Mutations in a minibinder designed against a Campylobacter Sua5 family protein

The target is a Sua5 YciO YrdC YwlC family protein from Campylobacter.

Target sequence: MIILVQTDTTAGFASKDLKEINEAKNRPVNTPCLITLSKFSVLKDFVRVPAKFKNFARRTKKTTIIYPNKKSFRVVQNGEYAKFLDEIKWCYSSSANDHKKGFDLEFAKNRADVIADDKFFEAKPSRIVKISKTNMKIIRK

Starting binder sequence: MKIFYKKGEIIIKEKGEPLEEAFKVPPNAPLSVIIEAIKKMTDEQKEEFLKFSNEFIEKKLKKN

A model of the two together, with the target as the first chain:
């Protein structure tokens, strides 16, 4: 199941299936993909959050965090996408575009099983930070 | 409950419910409508819904 949805950052594909997202984007099937979720408790099922950064991880907005296990997560606190995540707990999320290309609405619509709403807009992508037990590095502002 | 694809709609049919009365998620439903449909599902039904893929999309993915 691929759902085209306006996320907390930009229009994206949402799925529980990593292979389907990668195929929809024309990229290698094992390409690592961001996981989005709405509850910090759900995040703790995937990774051990370094104690120094627990409050940051819980409260930061529109920020993707690369954890020490090299996996990427974003906690989405508010909005309709957060309400969706409340019901499904988590999903893989990726911008709804062809690999390394800009957003094309026809491309996005043709790759989804479900199109959530008919209005999609480009928005600033999430900030990306990488954390260790003690340090944070900004990857994308 | 059965989840199946018909004419670009995802149809959520309860046992013994006629198809005409079944809950339908149109392909362009607002996210709020999709959320409300998911809220009515059990955990087993949510799992089945979230792994569902329509034949049209499967054909497009196979051409890649």
């Amino acid at each position: 199941m691929i759902i085209l949805v306006q996320t907390d950052t930009t229009a994206g594909f949402a799925s529980k299936d990593l292979k389907e997202i990668n195929e929809a984007k024309n990229r290698p099937v094992n390409t690592p993909c961001l996981i989005t979720l709405s509850k910090f408790s759900v995040l703790k099922d995937f990774v051990r959050v370094p104690a120094k950064f627990k409050n940051f991880a819980r409260r930061t907005k529109k920020t993707t965090i690369i954890y020490p296990n090299k996996k990427s997560f974003r906690v989405v606190q508010n909005g309709e996408y957060a309400k969706f995540l409340d019901e499904i707990k988590w999903c893989y999320s990726s911008s709804a575009n062809d690999h390394k290309k800009g957003f094309d609405l026809e491309f996005a619509k043709n790759r989804a099983d479900v199109i959530a709403d008919d209005k999609f807009f480009e928005a600033k992508p999430s900030r990306i930070v990488k954390i260790s037990k003690t340090n944070m590095k900004i990857i994308r502002k | 409950m059965k989840i199946f694809y018909k004419k670009g709609e995802i149809i959520i049919k309860e046992k013994g419910e006629p198809l005409e009365e079944a809950f339908k998620v149109p392909p362009n439903a607002p996210l709020s409508v999709i959320i409300e449909a998911i809220k009515k599902m059990t955990d087993e039904q949510k799992e089945e819904f979230l792994k569902f893929s329509n034949e049209f999309i499967e054909k497009k993915l196979k051409k890649n």

Every structure and outcome here reflects a prediction model's view of the interface, and none is a laboratory measurement.

The first trial, K60R in the binder's third helix, is predicted to improve binding. K60 has no steady contact with the target, whereas the arginine grazes target N110, A112 and D113. Its longer reach may bring positive charge nearer the acidic D113. K60R is carried forward in the running best.

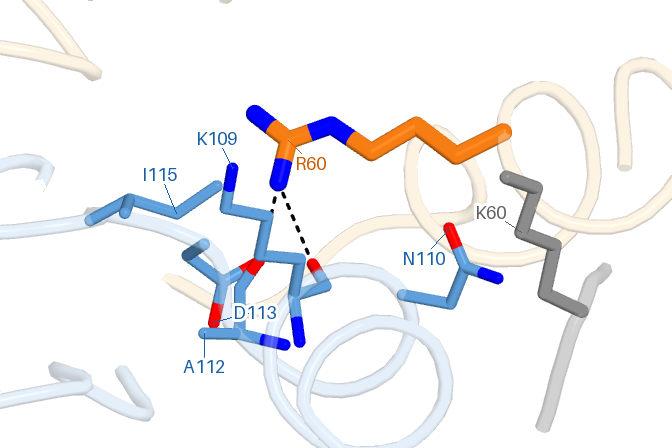
K60R near target N110, A112 and D113, with the old side chain gray, the new one orange and target residues blue. Each close-up shows one of several predicted models, with close polar atoms joined by dashes; the discussion ignores those that don't recur across predictions.

I35P, in the first helix, brings a large predicted loss. The isoleucine rests against target K83 and F84, and with proline the complex cannot be modelled confidently. Proline lacks a backbone NH, so it probably distorts the helix as well as removing hydrophobic surface.

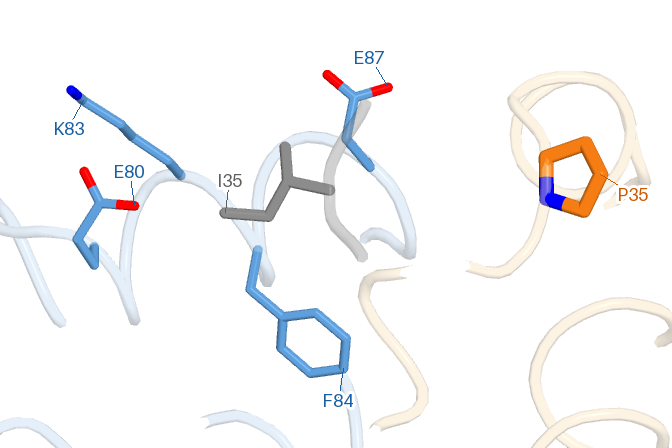
I35P overlaid on the earlier pose, with target K83 and F84.

L50I, in the second helix, is far inferior by the score. Both residues lie against target K16 and I88, but only the leucine makes a backbone hydrogen bond with target M1. Isoleucine branches right next to the backbone, which may suit the helix and this site poorly.

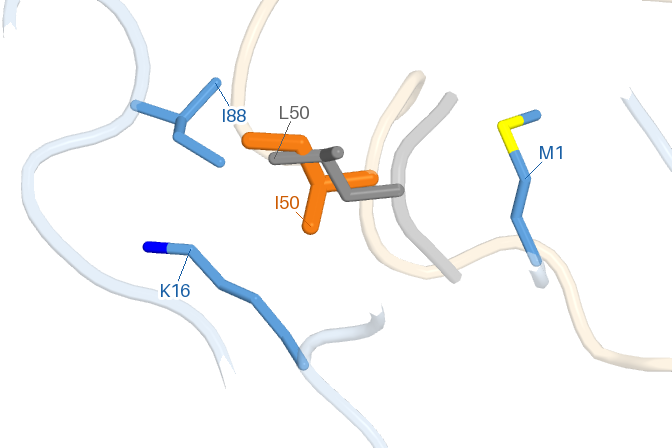
L50I with target M1, K16 and I88.

Q45E, in the same helix, is predicted to impair binding. Neither side chain holds a steady contact with the target, so the contacts do not explain the result.

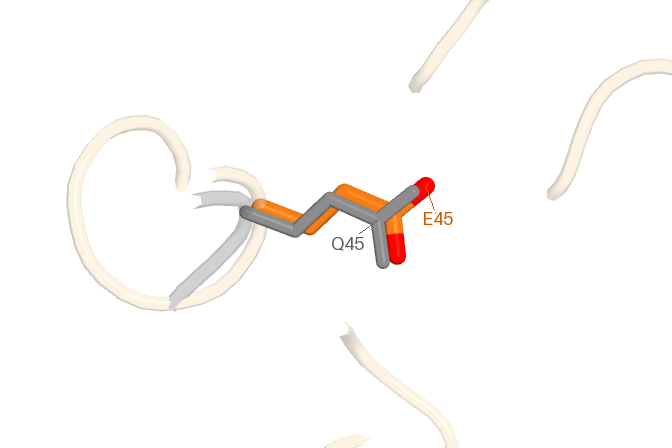
Q45E, with no target residue close enough to be drawn.

A large predicted loss follows P30F, in the loop before the first helix. The proline only brushes target D117, yet the variant has no reliable pose. A small, rigid residue may be needed to shape the entry to the helix.

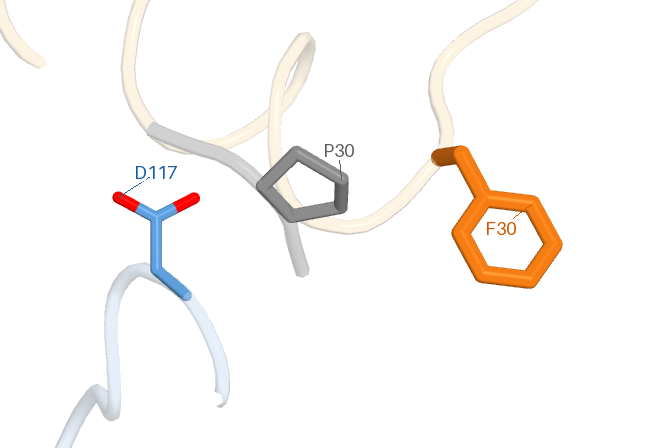
P30F overlaid on the earlier pose, with target D117.

F52L, in the loop after the second helix, is inferior by the score. Leucine keeps the backbone hydrogen bond with target M1 but gives up the phenylalanine's packing against it, perhaps because its reach is shorter. Binder Y5 picks up contacts with target M1 and V114, and binder K46 bonds to the backbone of target E87, but these evidently do not compensate.

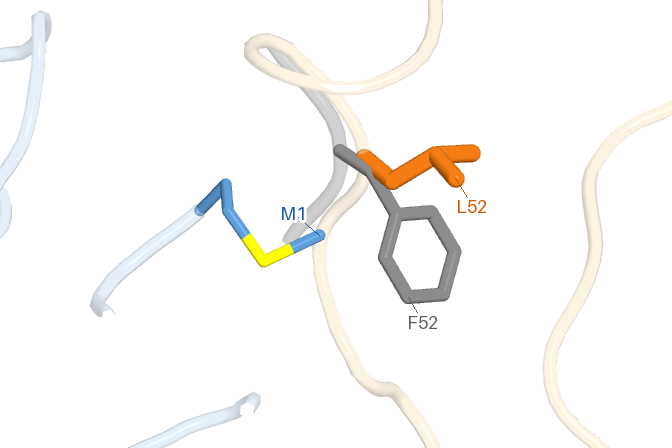
F52L with target M1.

L50K is predicted to impair binding severely. The leucine's contacts with target M1, K16 and I88 give way to an uncertain pose. A positive charge is probably unwelcome between the nonpolar I88 and the like-charged K16.

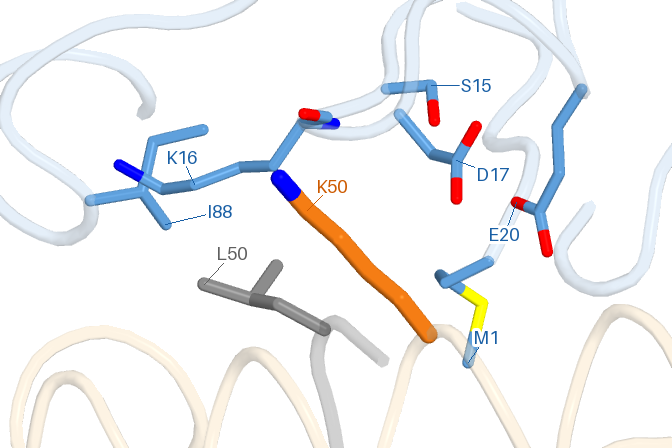
L50K overlaid on the earlier pose, with target M1, K16 and I88.

By the score, P30Y is far inferior to the running best. The tyrosine loses the proline's light touch on target D117, and the binder shifts. Both aromatic replacements fare badly, suggesting that proline contributes mainly through the shape of the loop.

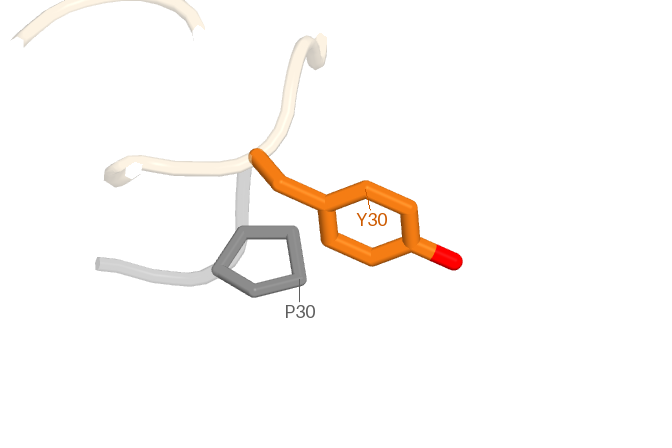
P30Y, with no target residue within drawing range.

F49K, in the second helix, gives a large predicted loss. The phenylalanine lies against target M1, while the lysine variant cannot be placed with confidence. A flexible, charged chain is probably a poor substitute for a broad ring on this nonpolar surface.

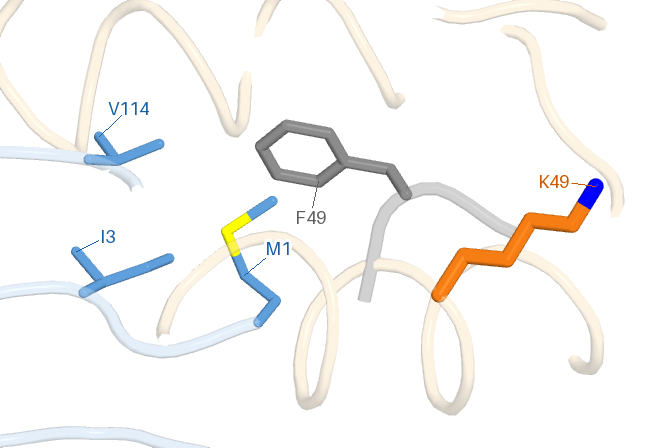
F49K overlaid on the earlier pose, with target M1, I3 and V114.

The combination I34V+L50H+R60E is predicted to impair binding greatly. It shortens a first-helix residue that contacts target V114, puts a polar ring where leucine meets target K16 and I88, and reverses the charge near target D113. No dependable pose emerges, and the loss cannot be assigned to any one mutation.

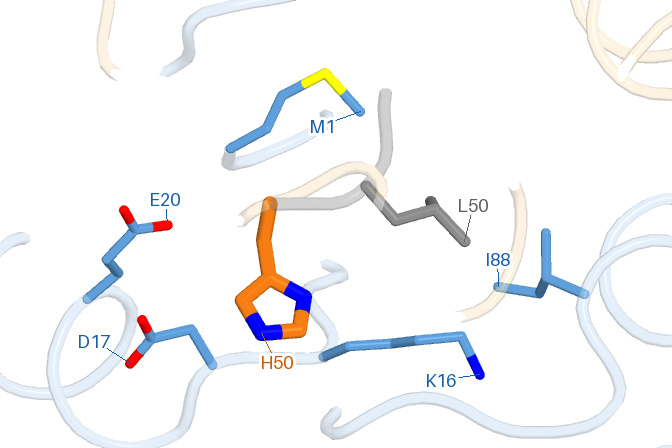
L50H, one of this trial's mutations, with target M1, K16 and I88.

Y5F+F49L+N54Q is far inferior by the score. In the binder's first strand, F5 lacks the hydroxyl needed for the tyrosine's hydrogen bond to the backbone of target D113, and it settles against target M1. L49 still touches M1, while Q54, in a loop, loses the asparagine's slight contact with D113. The pose shifts, binder L50 trades target I88 for I3 and S15, and binder F52 no longer packs against M1. This trial does not separate the three effects.

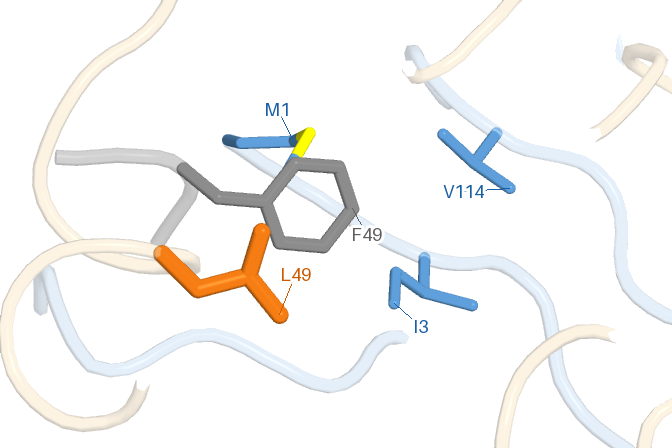
F49L, as part of the combination, with target M1, I3 and V114.

F49L alone also produces a large predicted loss, so it could account for the preceding result. Leucine keeps contact with target M1, but the binder moves. The backbone hydrogen bond to target I115 passes from binder P27 to N28, and binder L50 packs against target M1 and I3 as F52 loses its packing on M1. Hydrophobicity alone seems insufficient at position 49, where the ring's size and flatness may hold the pose.

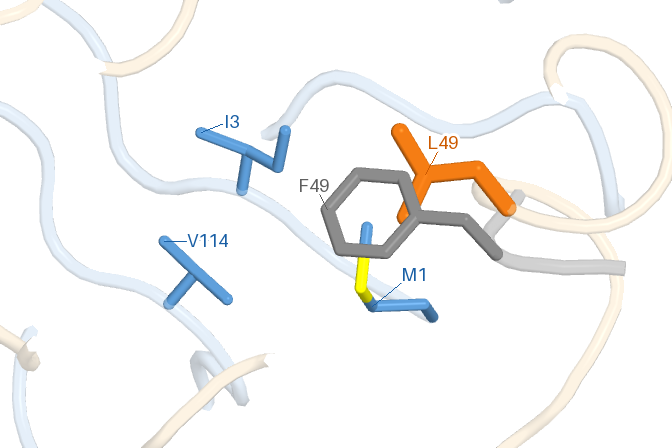
F49L alone, with target M1, I3 and V114.

N28Q, in the loop before the first helix, yields a predicted gain. Asparagine only skims target I115 and D117, whereas glutamine settles against I115, probably helped by its extra methylene group. N28Q joins K60R in the running best.

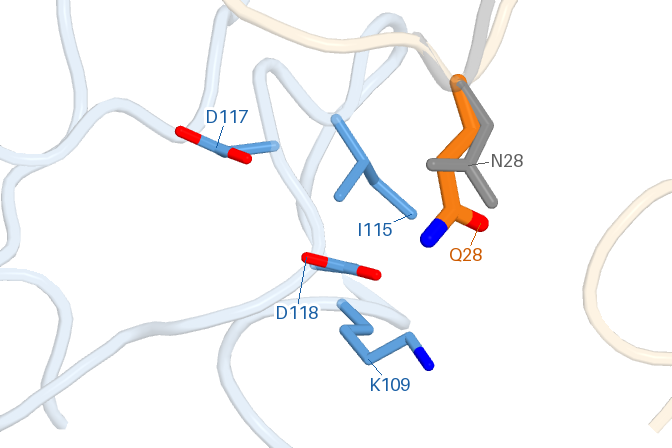
N28Q with target I115 and D117.

Q28L leaves the score about unchanged. Leucine lies against target I115 as glutamine does, suggesting that this contact depends more on carbon surface than on an amide. The running best retains Q28.

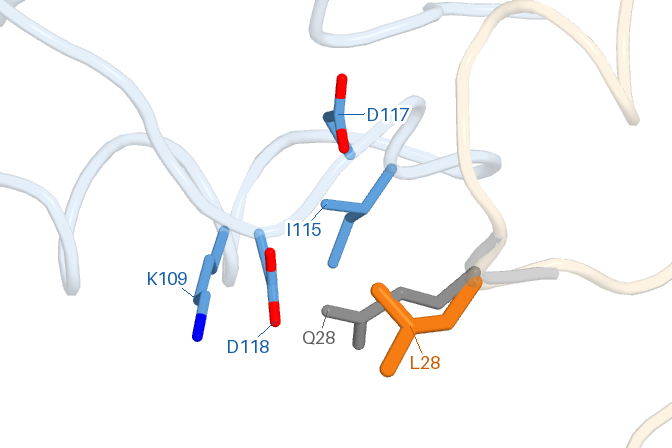
Q28L with target I115 and D117.

R60E on its own is predicted to impair binding. In the running best, the arginine forms a salt bridge with target D113 and a hydrogen bond to the backbone of target A112. Glutamate makes neither and may be repelled by D113. As the pose shifts, binder Q28 bonds to the backbone of target D117 and binder F49 and L50 reach target I3, but packing against target V114, I88 and M1 is lost at binder I34, L50 and F52, respectively.

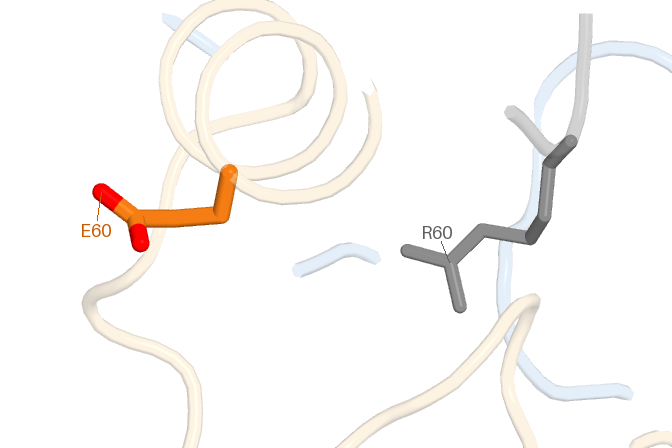
R60E, with no target residue near enough to appear.

P27I+L50M+F52M is superior by the score, and all three mutations are kept. Binder I27 preserves the loop's backbone hydrogen bond with target I115. M50 gives up the leucine's backbone bond to target M1 but packs against M1 and I3 as well as K16 and I88. M52 keeps both its backbone bond and its packing with M1. Elsewhere, binder N54 gains contacts with target I2 and E20, while binder I38 loses target I88. Long, unbranched methionines may adapt well to this surface, although no mutation here is tested alone.

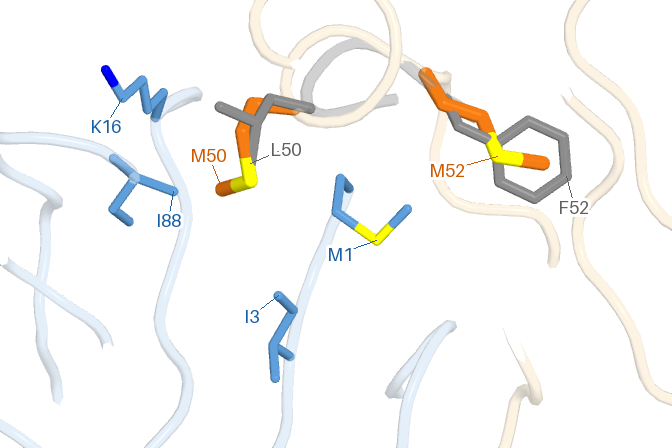
L50M and F52M with target M1, I3, K16 and I88.

The overall best design is K60R+N28Q+P27I+L50M+F52M. It is far superior to the starting binder by the score, and its interface is predicted with confidence.

Final binder sequence: MKIFYKKGEIIIKEKGEPLEEAFKVPIQAPLSVIIEAIKKMTDEQKEEFMKMSNEFIEKRLKKN

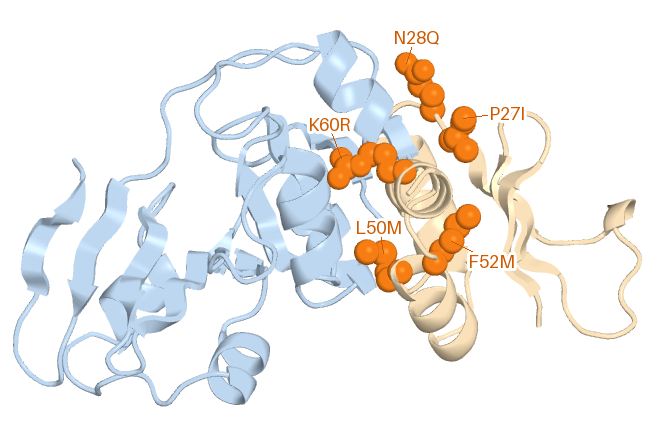
The final complex, with the target pale blue, the binder pale orange and side chains that differ from the start as orange spheres.

The predictions favor a binder that covers two largely nonpolar regions of this target. In the first helix, hydrophobic residues at binder positions 31, 34, 35 and 38 together cover target V5, F84, V114 and A116, while binder K46 in the second helix pairs with target E87. Around target M1, I3 and I88, the preferred residues are phenylalanine at binder position 49, leucine or methionine at 50, and phenylalanine or methionine at 52, with the methionines supported only in combination.

Binder positions 27 and 29 supply backbone hydrogen bonds to target I115 and D117. They are best accompanied by glutamine or leucine at 28 to meet I115, and by proline at 30. Arginine is favored at binder position 60, although its partner varies and is target N26 in the final model, where binder N54 bonds to target D113. The predictions disfavor aromatic residues at binder position 30, proline at 35, glutamate at 45 or 60, lysine or leucine at 49, isoleucine or lysine at 50, and leucine at 52.